# Designing a minibinder against a Micrococcales LysR substrate-binding protein

The target was a LysR substrate-binding domain-containing protein from Micrococcales.

Target sequence: MERRRTGAVLTEAGRAFLLHARTAMAQVKAAEREVADWRDHGMVTLRIGTFASAGARLLPRALAALGAGSRVRVELFEGEIWELESRLAEGELHCALLYDLGTDPGISGAEAANLREVVLEHEPFQVLLGQDHPAAGSGPVDLADLAADGWIRARNLLEAGERALMAGCGAAGFEPRTLLHSDDYGLIHAFVEAGVGVALVVPSAVDHRARVAMVPAAQDLGMRRVRFVSRLSPRPPVIDELERLLVAHSGGA

Starting binder: MKELVKELKEAKKAFEKHFEKGLEEFIKKNNGKVSEKILEKFYKIFNEGAERFLKLIEEVEKS

Structure prediction before any mutation:
Amino acid sequence: MERRRTGAVLTEAGRAFLLHARTAMAQVKAAEREVADWRDHGMVTLRIGTFASAGARLLPRALAALGAGSRVRVELFEGEIWELESRLAEGELHCALLYDLGTDPGISGAEAANLREVVLEHEPFQVLLGQDHPAAGSGPVDLADLAADGWIRARNLLEAGERALMAGCGAAGFEPRTLLHSDDYGLIHAFVEAGVGVALVVPSAVDHRARVAMVPAAQDLGMRRVRFVSRLSPRPPVIDELERLLVAHSGGA
Amino acid sequence: MKELVKELKEAKKAFEKHFEKGLEEFIKKNNGKVSEKILEKFYKIFNEGAERFLKLIEEVEKS
């Protein structure tokens, strides 16, 4: 009797349905939240997710230009990429700033059917060194020459910069020695400036007042891609203007 | 108000399309062999969602 195999086929089909049903019900929940915000405040609340580095440099200018006191309130959520993606999918956010690797696939699958993506920036991953580090200022650094250095690494092993680091070090034939797991750029700069650690960064995350040098790697570390991702439905009209402002302020060069 | 109602109506339409697509894909993956009990579960979830959307639209229209 092959009842188990028949049951497994129905379970697979059931999982596909549950994914579509969850996505559809997220649209209902997002609409309910929007009406609740309108009921409580007399206007629509635009719920925006962001990450700290590029979000801090891009989002404030765009929101200032969007104009306070319009028919839309703005509420921000700052979090990790996986949190932002989850809240987008569940309808808690109308839109978010996200990042990944430039080689990562774009939006796909059933959840992507209700999302729009615009690429805002590409930034190369580079090595952050103390100003007095032997490799500072000498052009591209071979990551193998940093095998003895302690690395400040991201807390999330799937984070784009961490994936770039592991791929680059793998190509150079070693595993990076961990000094610290931290996503705090102030702490990262402090340890790097003191010459006790090195890190992988993008240009927009560097504090140019610190005594550090940013140096490209001989290995291809790829690019950090910054995206603006928004729900197609429900979609407050102000999202289109926010998107235009973000594009104008990010892609100008 | 007028913009919110329009937005909610478009969202309901998108919800309906998404559910219809999901049902079509589910039926296809089962080679057209879906029990009436399973179809009833699909439509129960769909009707619940559709009713919630209608209540939202009516609430905003009455304001």

Every structure and binding outcome here was predicted by computation, and none was measured.

## E3→S, G22→E, F26→L

Binder F26 lay against target A13 and F17, while E3 and G22 grazed target P237 and H20, respectively. By the model, this variant was far less likely to bind than the starting design, which remained the reference. It could not be placed reliably, leaving the cause unresolved.

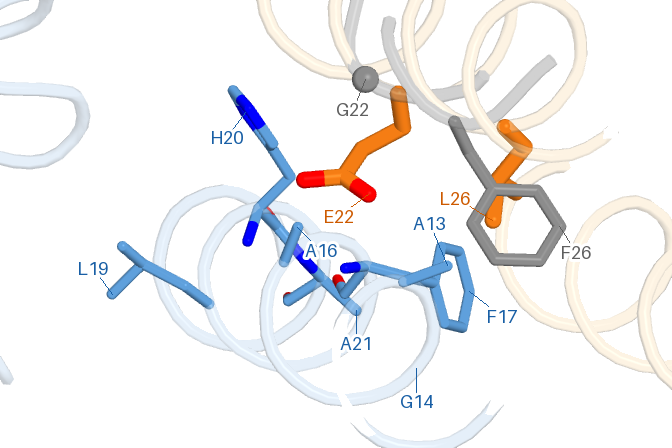
F26→L and G22→E overlaid on the earlier pose near target A13, F17 and H20, with old side chains gray, new ones orange and target residues blue. The close-ups each come from a single predicted structure, whose polar contacts are dashed; the text follows the consensus of the predictions, so the two can differ.

## E7→Y, E25→F, L56→I

Binder E7 lay along target P234–P236, hydrogen-bonding to the R235 backbone near the like-charged E34. E25 hydrogen-bonded to target H20, and L56 covered target A31, E32 and V35. The mutations were predicted to diminish binding sharply. I56 kept its partners, but Y7 moved to target P237 and F25 to A16, so lost hydrogen bonds may have contributed.

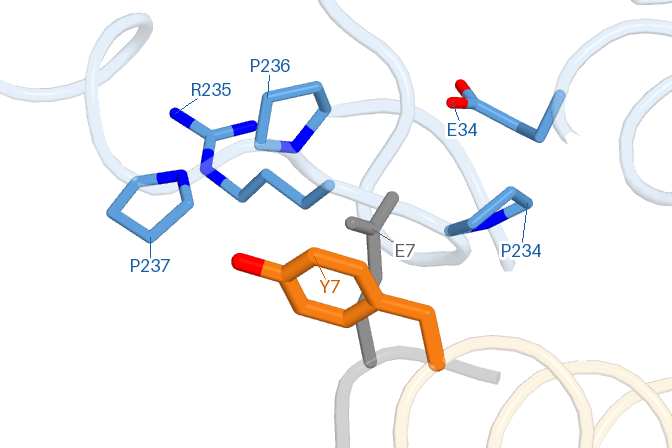
E7→Y beside target E34 and P234–P237.

## G22→T

Binder G22 only brushed target H20. Threonine made the binder less likely to bind, by the model. It did pack against H20, so the contacts offered no explanation, though this spot may have little room for a side chain.

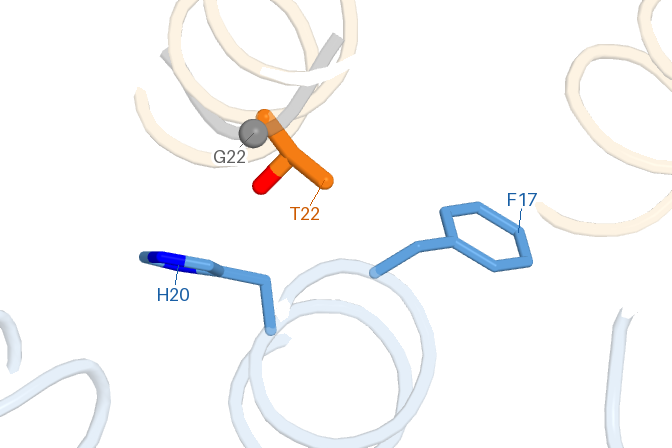
G22→T near target F17 and H20.

## A14→S, F15→H, F26→H, K41→M

On the first helix, A14 skimmed target Q27 and S233, F15 rested on target A24 and V28, and F26 on target A13 and F17. K41, on the second, had no lasting partner. This set was predicted to boost binding and became the reference.

S14 hydrogen-bonded to target Q27, as did the backbone of H15, which kept the old packing. H26 bonded to the target A13 backbone, and M41 lightly touched target F17 and L18. Adding polar bonds while retaining much of the packing probably helped, though no mutation was isolated.

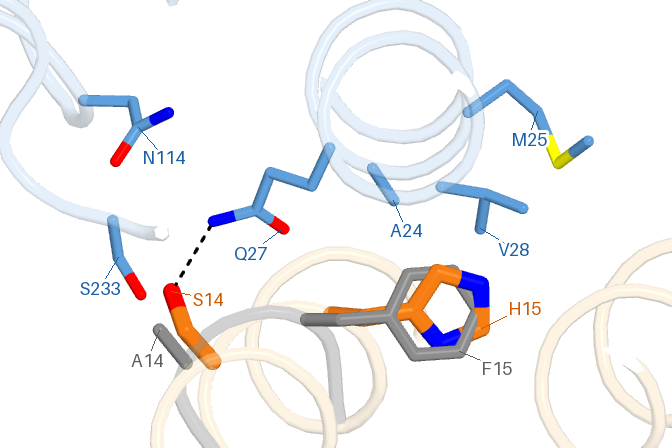
F15→H and A14→S near target A24, Q27 and V28.

## E10→K, H18→T, I45→L

Binder E10 grazed target S233, H18 contacted target T23, A24 and A113, and I45 leaned on target M25. The model rated the variant more likely to bind, and all three mutations were carried forward. T18 traded A113 for target H20, which binder E25 also packed against; K10 and L45 made only light contact. A closer fit around H20 was one possible reason.

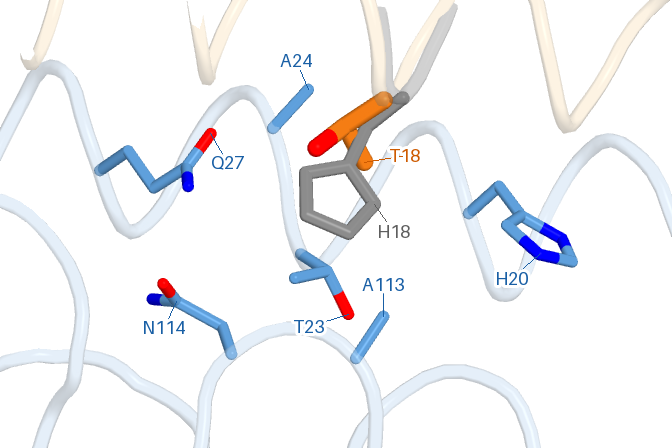
H18→T among target H20, T23, A24 and A113.

## L4→V, E7→L, F42→A, F53→S

Binder L4 sat against target W38, E7 against the P234–P236 loop, F42 against F17, and F53 against V28 and A31. Predicted binding was greatly diminished, and no dependable pose emerged. Removing two aromatic rings plausibly weakened both the interface and the packing between the binder's helices.

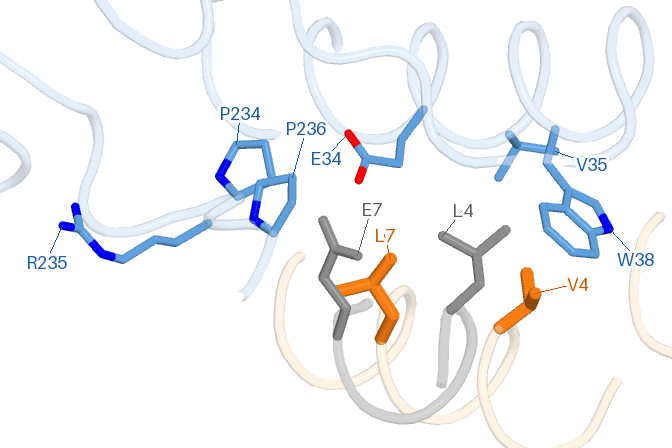
E7→L and L4→V near target E34, W38 and P234–P236.

## L4→I, I38→V, R52→D

Binder L4 and I38 touched target W38 and F17, respectively, while R52 lay across target V28 and formed a salt bridge with E32. This variant was much less likely to bind, by the model, and its placement was uncertain. Aspartate would face E32 with a like charge, a reasonable suspect among the three.

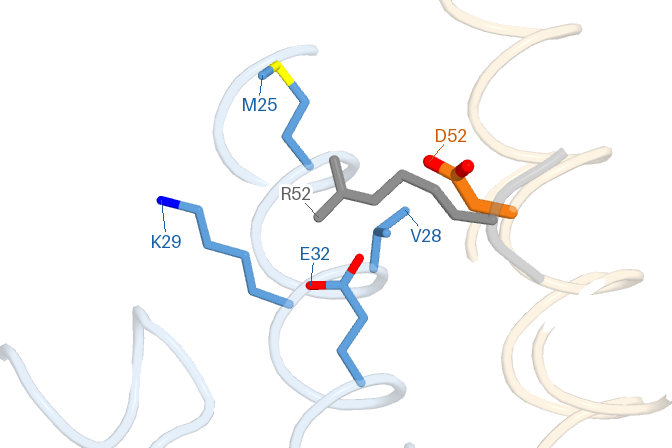
R52→D near target V28 and E32.

## F19→I, K29→Q, F53→I, S63→I

Binder F19 spanned target F17, A21, A24 and M25, and K29 paired with target E12 while touching A13. F53 covered target V28 and A31, and S63 met target W38. Together the mutations were predicted to diminish binding. I63 stayed on W38, but I19 lost A24 and M25, I53 lost A31, and Q29 gave up the salt bridge. These losses may have added up.

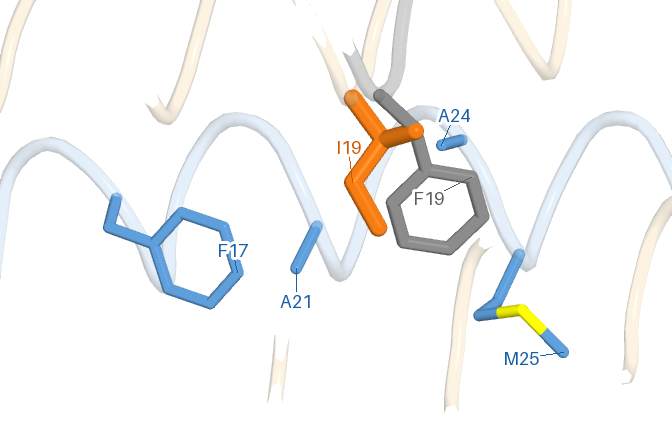
F19→I against target F17, A21, A24 and M25.

## K37→E

Binder K37 had no persistent contact with the target. Reversing its charge left predicted binding essentially unchanged, and the reference stood. E37 hydrogen-bonded to target T6 and touched A8, but contacts with this possibly flexible N-terminal stretch seemed to count for little.

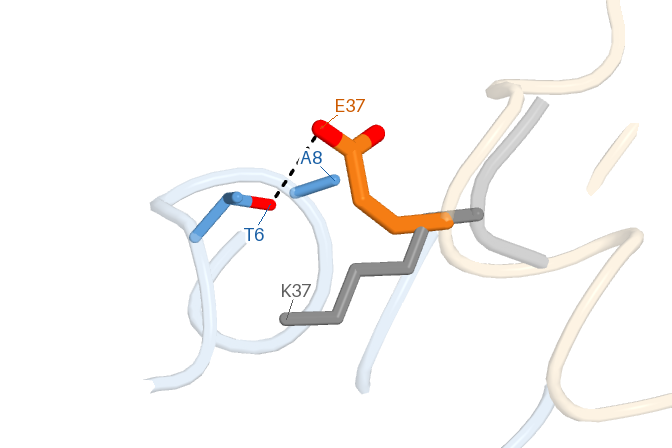
K37→E beside target T6 and A8.

## L23→S, H26→L, L56→H

Binder L23 brushed target F17, H26 bonded to the target A13 backbone, and L56 rested on target A31, E32 and V35. The model made this variant far less likely to bind and found no convincing pose. Leucine could not supply H26's side-chain hydrogen bond, and histidine may have suited the largely nonpolar patch opposite position 56 poorly.

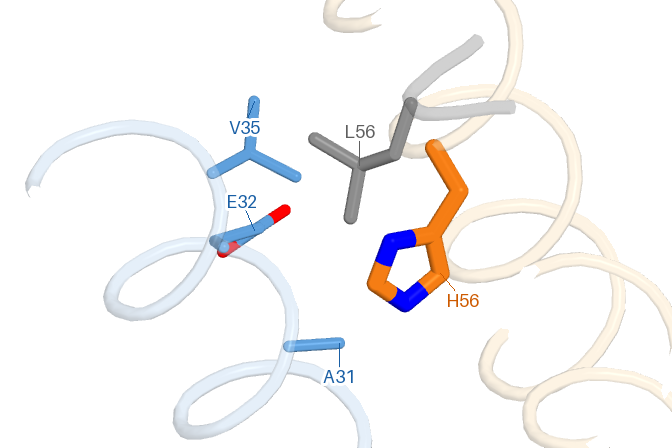
L56→H overlaid on the earlier pose, near target A31, E32 and V35.

## E3→Y, K10→R, L45→F

All three old residues made glancing contacts: E3 with target P237, K10 with S233, and L45 with A21 and M25. The changes were predicted to diminish binding. R10 and F45 remained marginal, while Y3 bonded to target E34 and packed against V44 and R235–P237. Binder E7, however, exchanged its hold on target R235 for a bond to S233, so the tyrosine may have disturbed the fit along this loop.

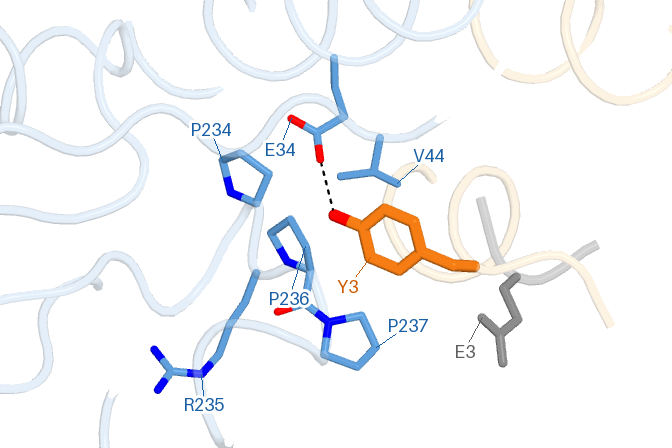
Y3 replacing E3 among target E34, V44 and P234–P237.

## E48→A, F53→I, L56→V

Binder E48 skimmed target M25, while F53 and L56 together covered target V28, A31, E32 and V35. Binding became far less likely, by the model, with no trustworthy pose. Smaller, β-branched residues are weaker helix formers and probably left this surface poorly filled.

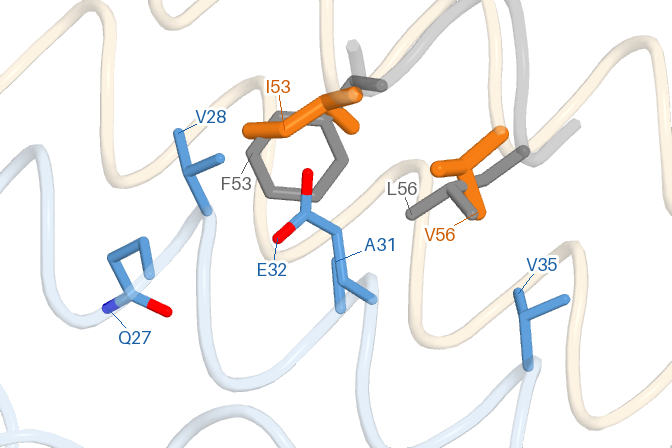
L56→V and F53→I facing target V28, A31, E32 and V35.

## E7→V

Binder E7 still lay along target P234–P236, bonded to the R235 backbone and close to the acidic E34. Valine alone was predicted to boost binding, and this variant became the reference. V7 lost the hydrogen bond but packed against P234 and R235, so relief of charge repulsion was the likely benefit. Tyrosine and leucine had also removed the charge, but alongside other mutations that could have masked any gain.

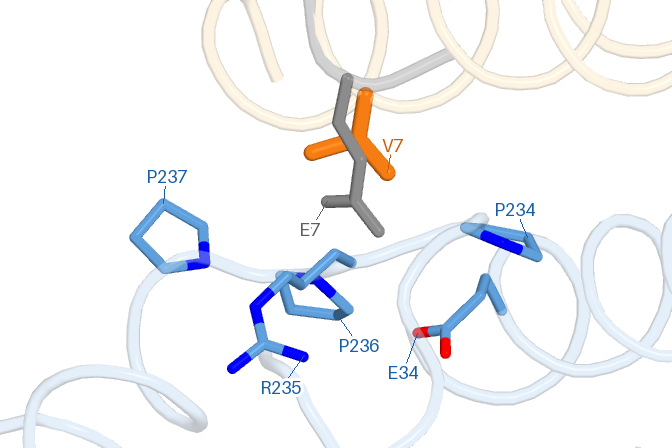
E7→V near target E34, P234 and R235.

## K37→D

Binder K37 again had no stable partner. Aspartate made binding neither more nor less likely, by the model, and was not kept. It only grazed target R4–A8, consistent with a peripheral position.

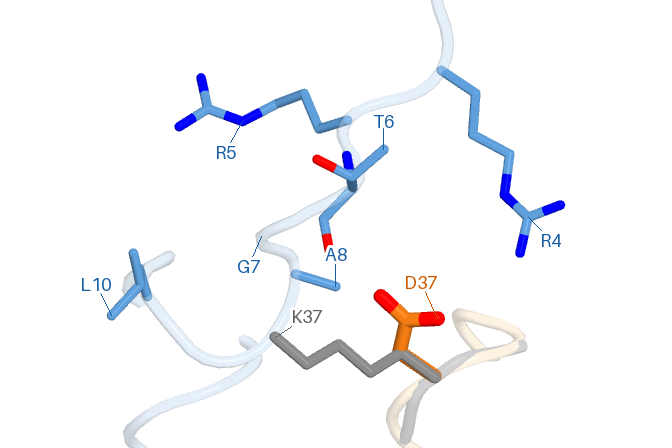
K37→D near target R4–A8.

## K29→P, I38→S, E48→D, E59→L

Binder K29 and E59 formed salt bridges with target E12 and R39, respectively. I38 rested on target G14 and F17, and E48 brushed target M25. A large loss of binding was predicted. Positions 29, 38 and 48 disengaged, L59 only grazed target V35 and R39, and binder H26 lost its bond to target A13. Both salt bridges were gone, and proline may also have distorted the end of the first helix.

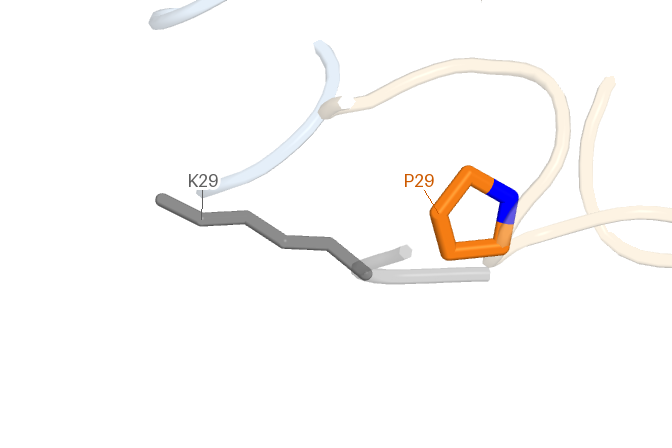
K29→P, with the old binder overlaid on the new pose and no target residue near enough to draw.

## E3→R, F19→L, R52→F

Binder E3 touched target P237, F19 spanned target F17, A21, A24 and M25, and R52 paired with target E32. The variant was about as likely to bind as the reference, by the model, and was not adopted. R3 lost contact, L19 kept only A21 and A24, and F52 packed against target V28 and E32. The salt bridge therefore seemed dispensable here, though gains and losses may have cancelled.

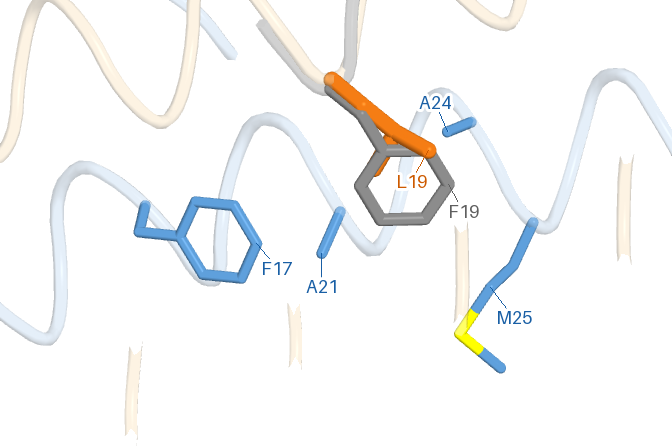
F19→L near target F17, A21, A24 and M25.

## What the target wants

The best design carried E7→V, E10→K, A14→S, F15→H, H18→T, F26→H, K41→M and I45→L. It had a confidently modelled interface and was predicted to be far more likely to bind than the start.

Final binder: MKELVKVLKKAKKSHEKTFEKGLEEHIKKNNGKVSEKILEMFYKLFNEGAERFLKLIEEVEKS

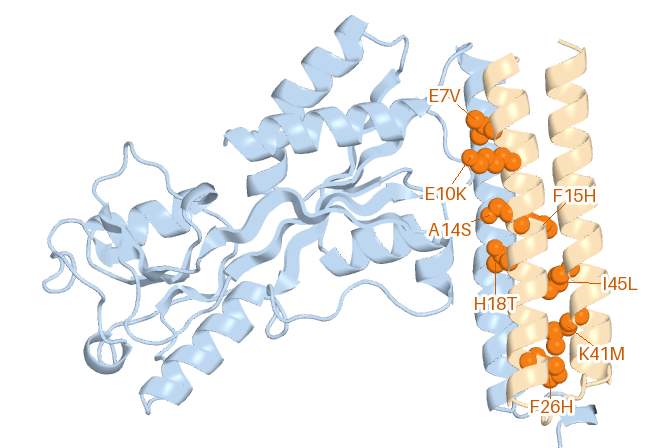
The final complex, with the target pale blue, the binder pale orange and the mutated side chains as orange spheres.

The predictions favored hydrophobic coverage of the target helix running from E12 to R39: binder F19, I38 and F42 around target F17, F53 and L56 over target V28–V35, and L4 and V60 against target W38. Polar residues complemented this, with binder S14 and the H15 backbone bonding to target Q27, H26 bonding to target A13, and T18 beside target H20. Binder K29, R52 and E59 met opposite charges, although position 52 also tolerated phenylalanine. Most of these preferences came from grouped mutations or retained contacts and remained tentative.

Single mutations gave the clearest evidence, favoring a small nonpolar valine at binder position 7 and glycine over threonine at 22, with position 37 indifferent to charge reversal. The predictions argued against acids facing target E34 or, less certainly, E32, and against shrinking binder F53 or replacing L56.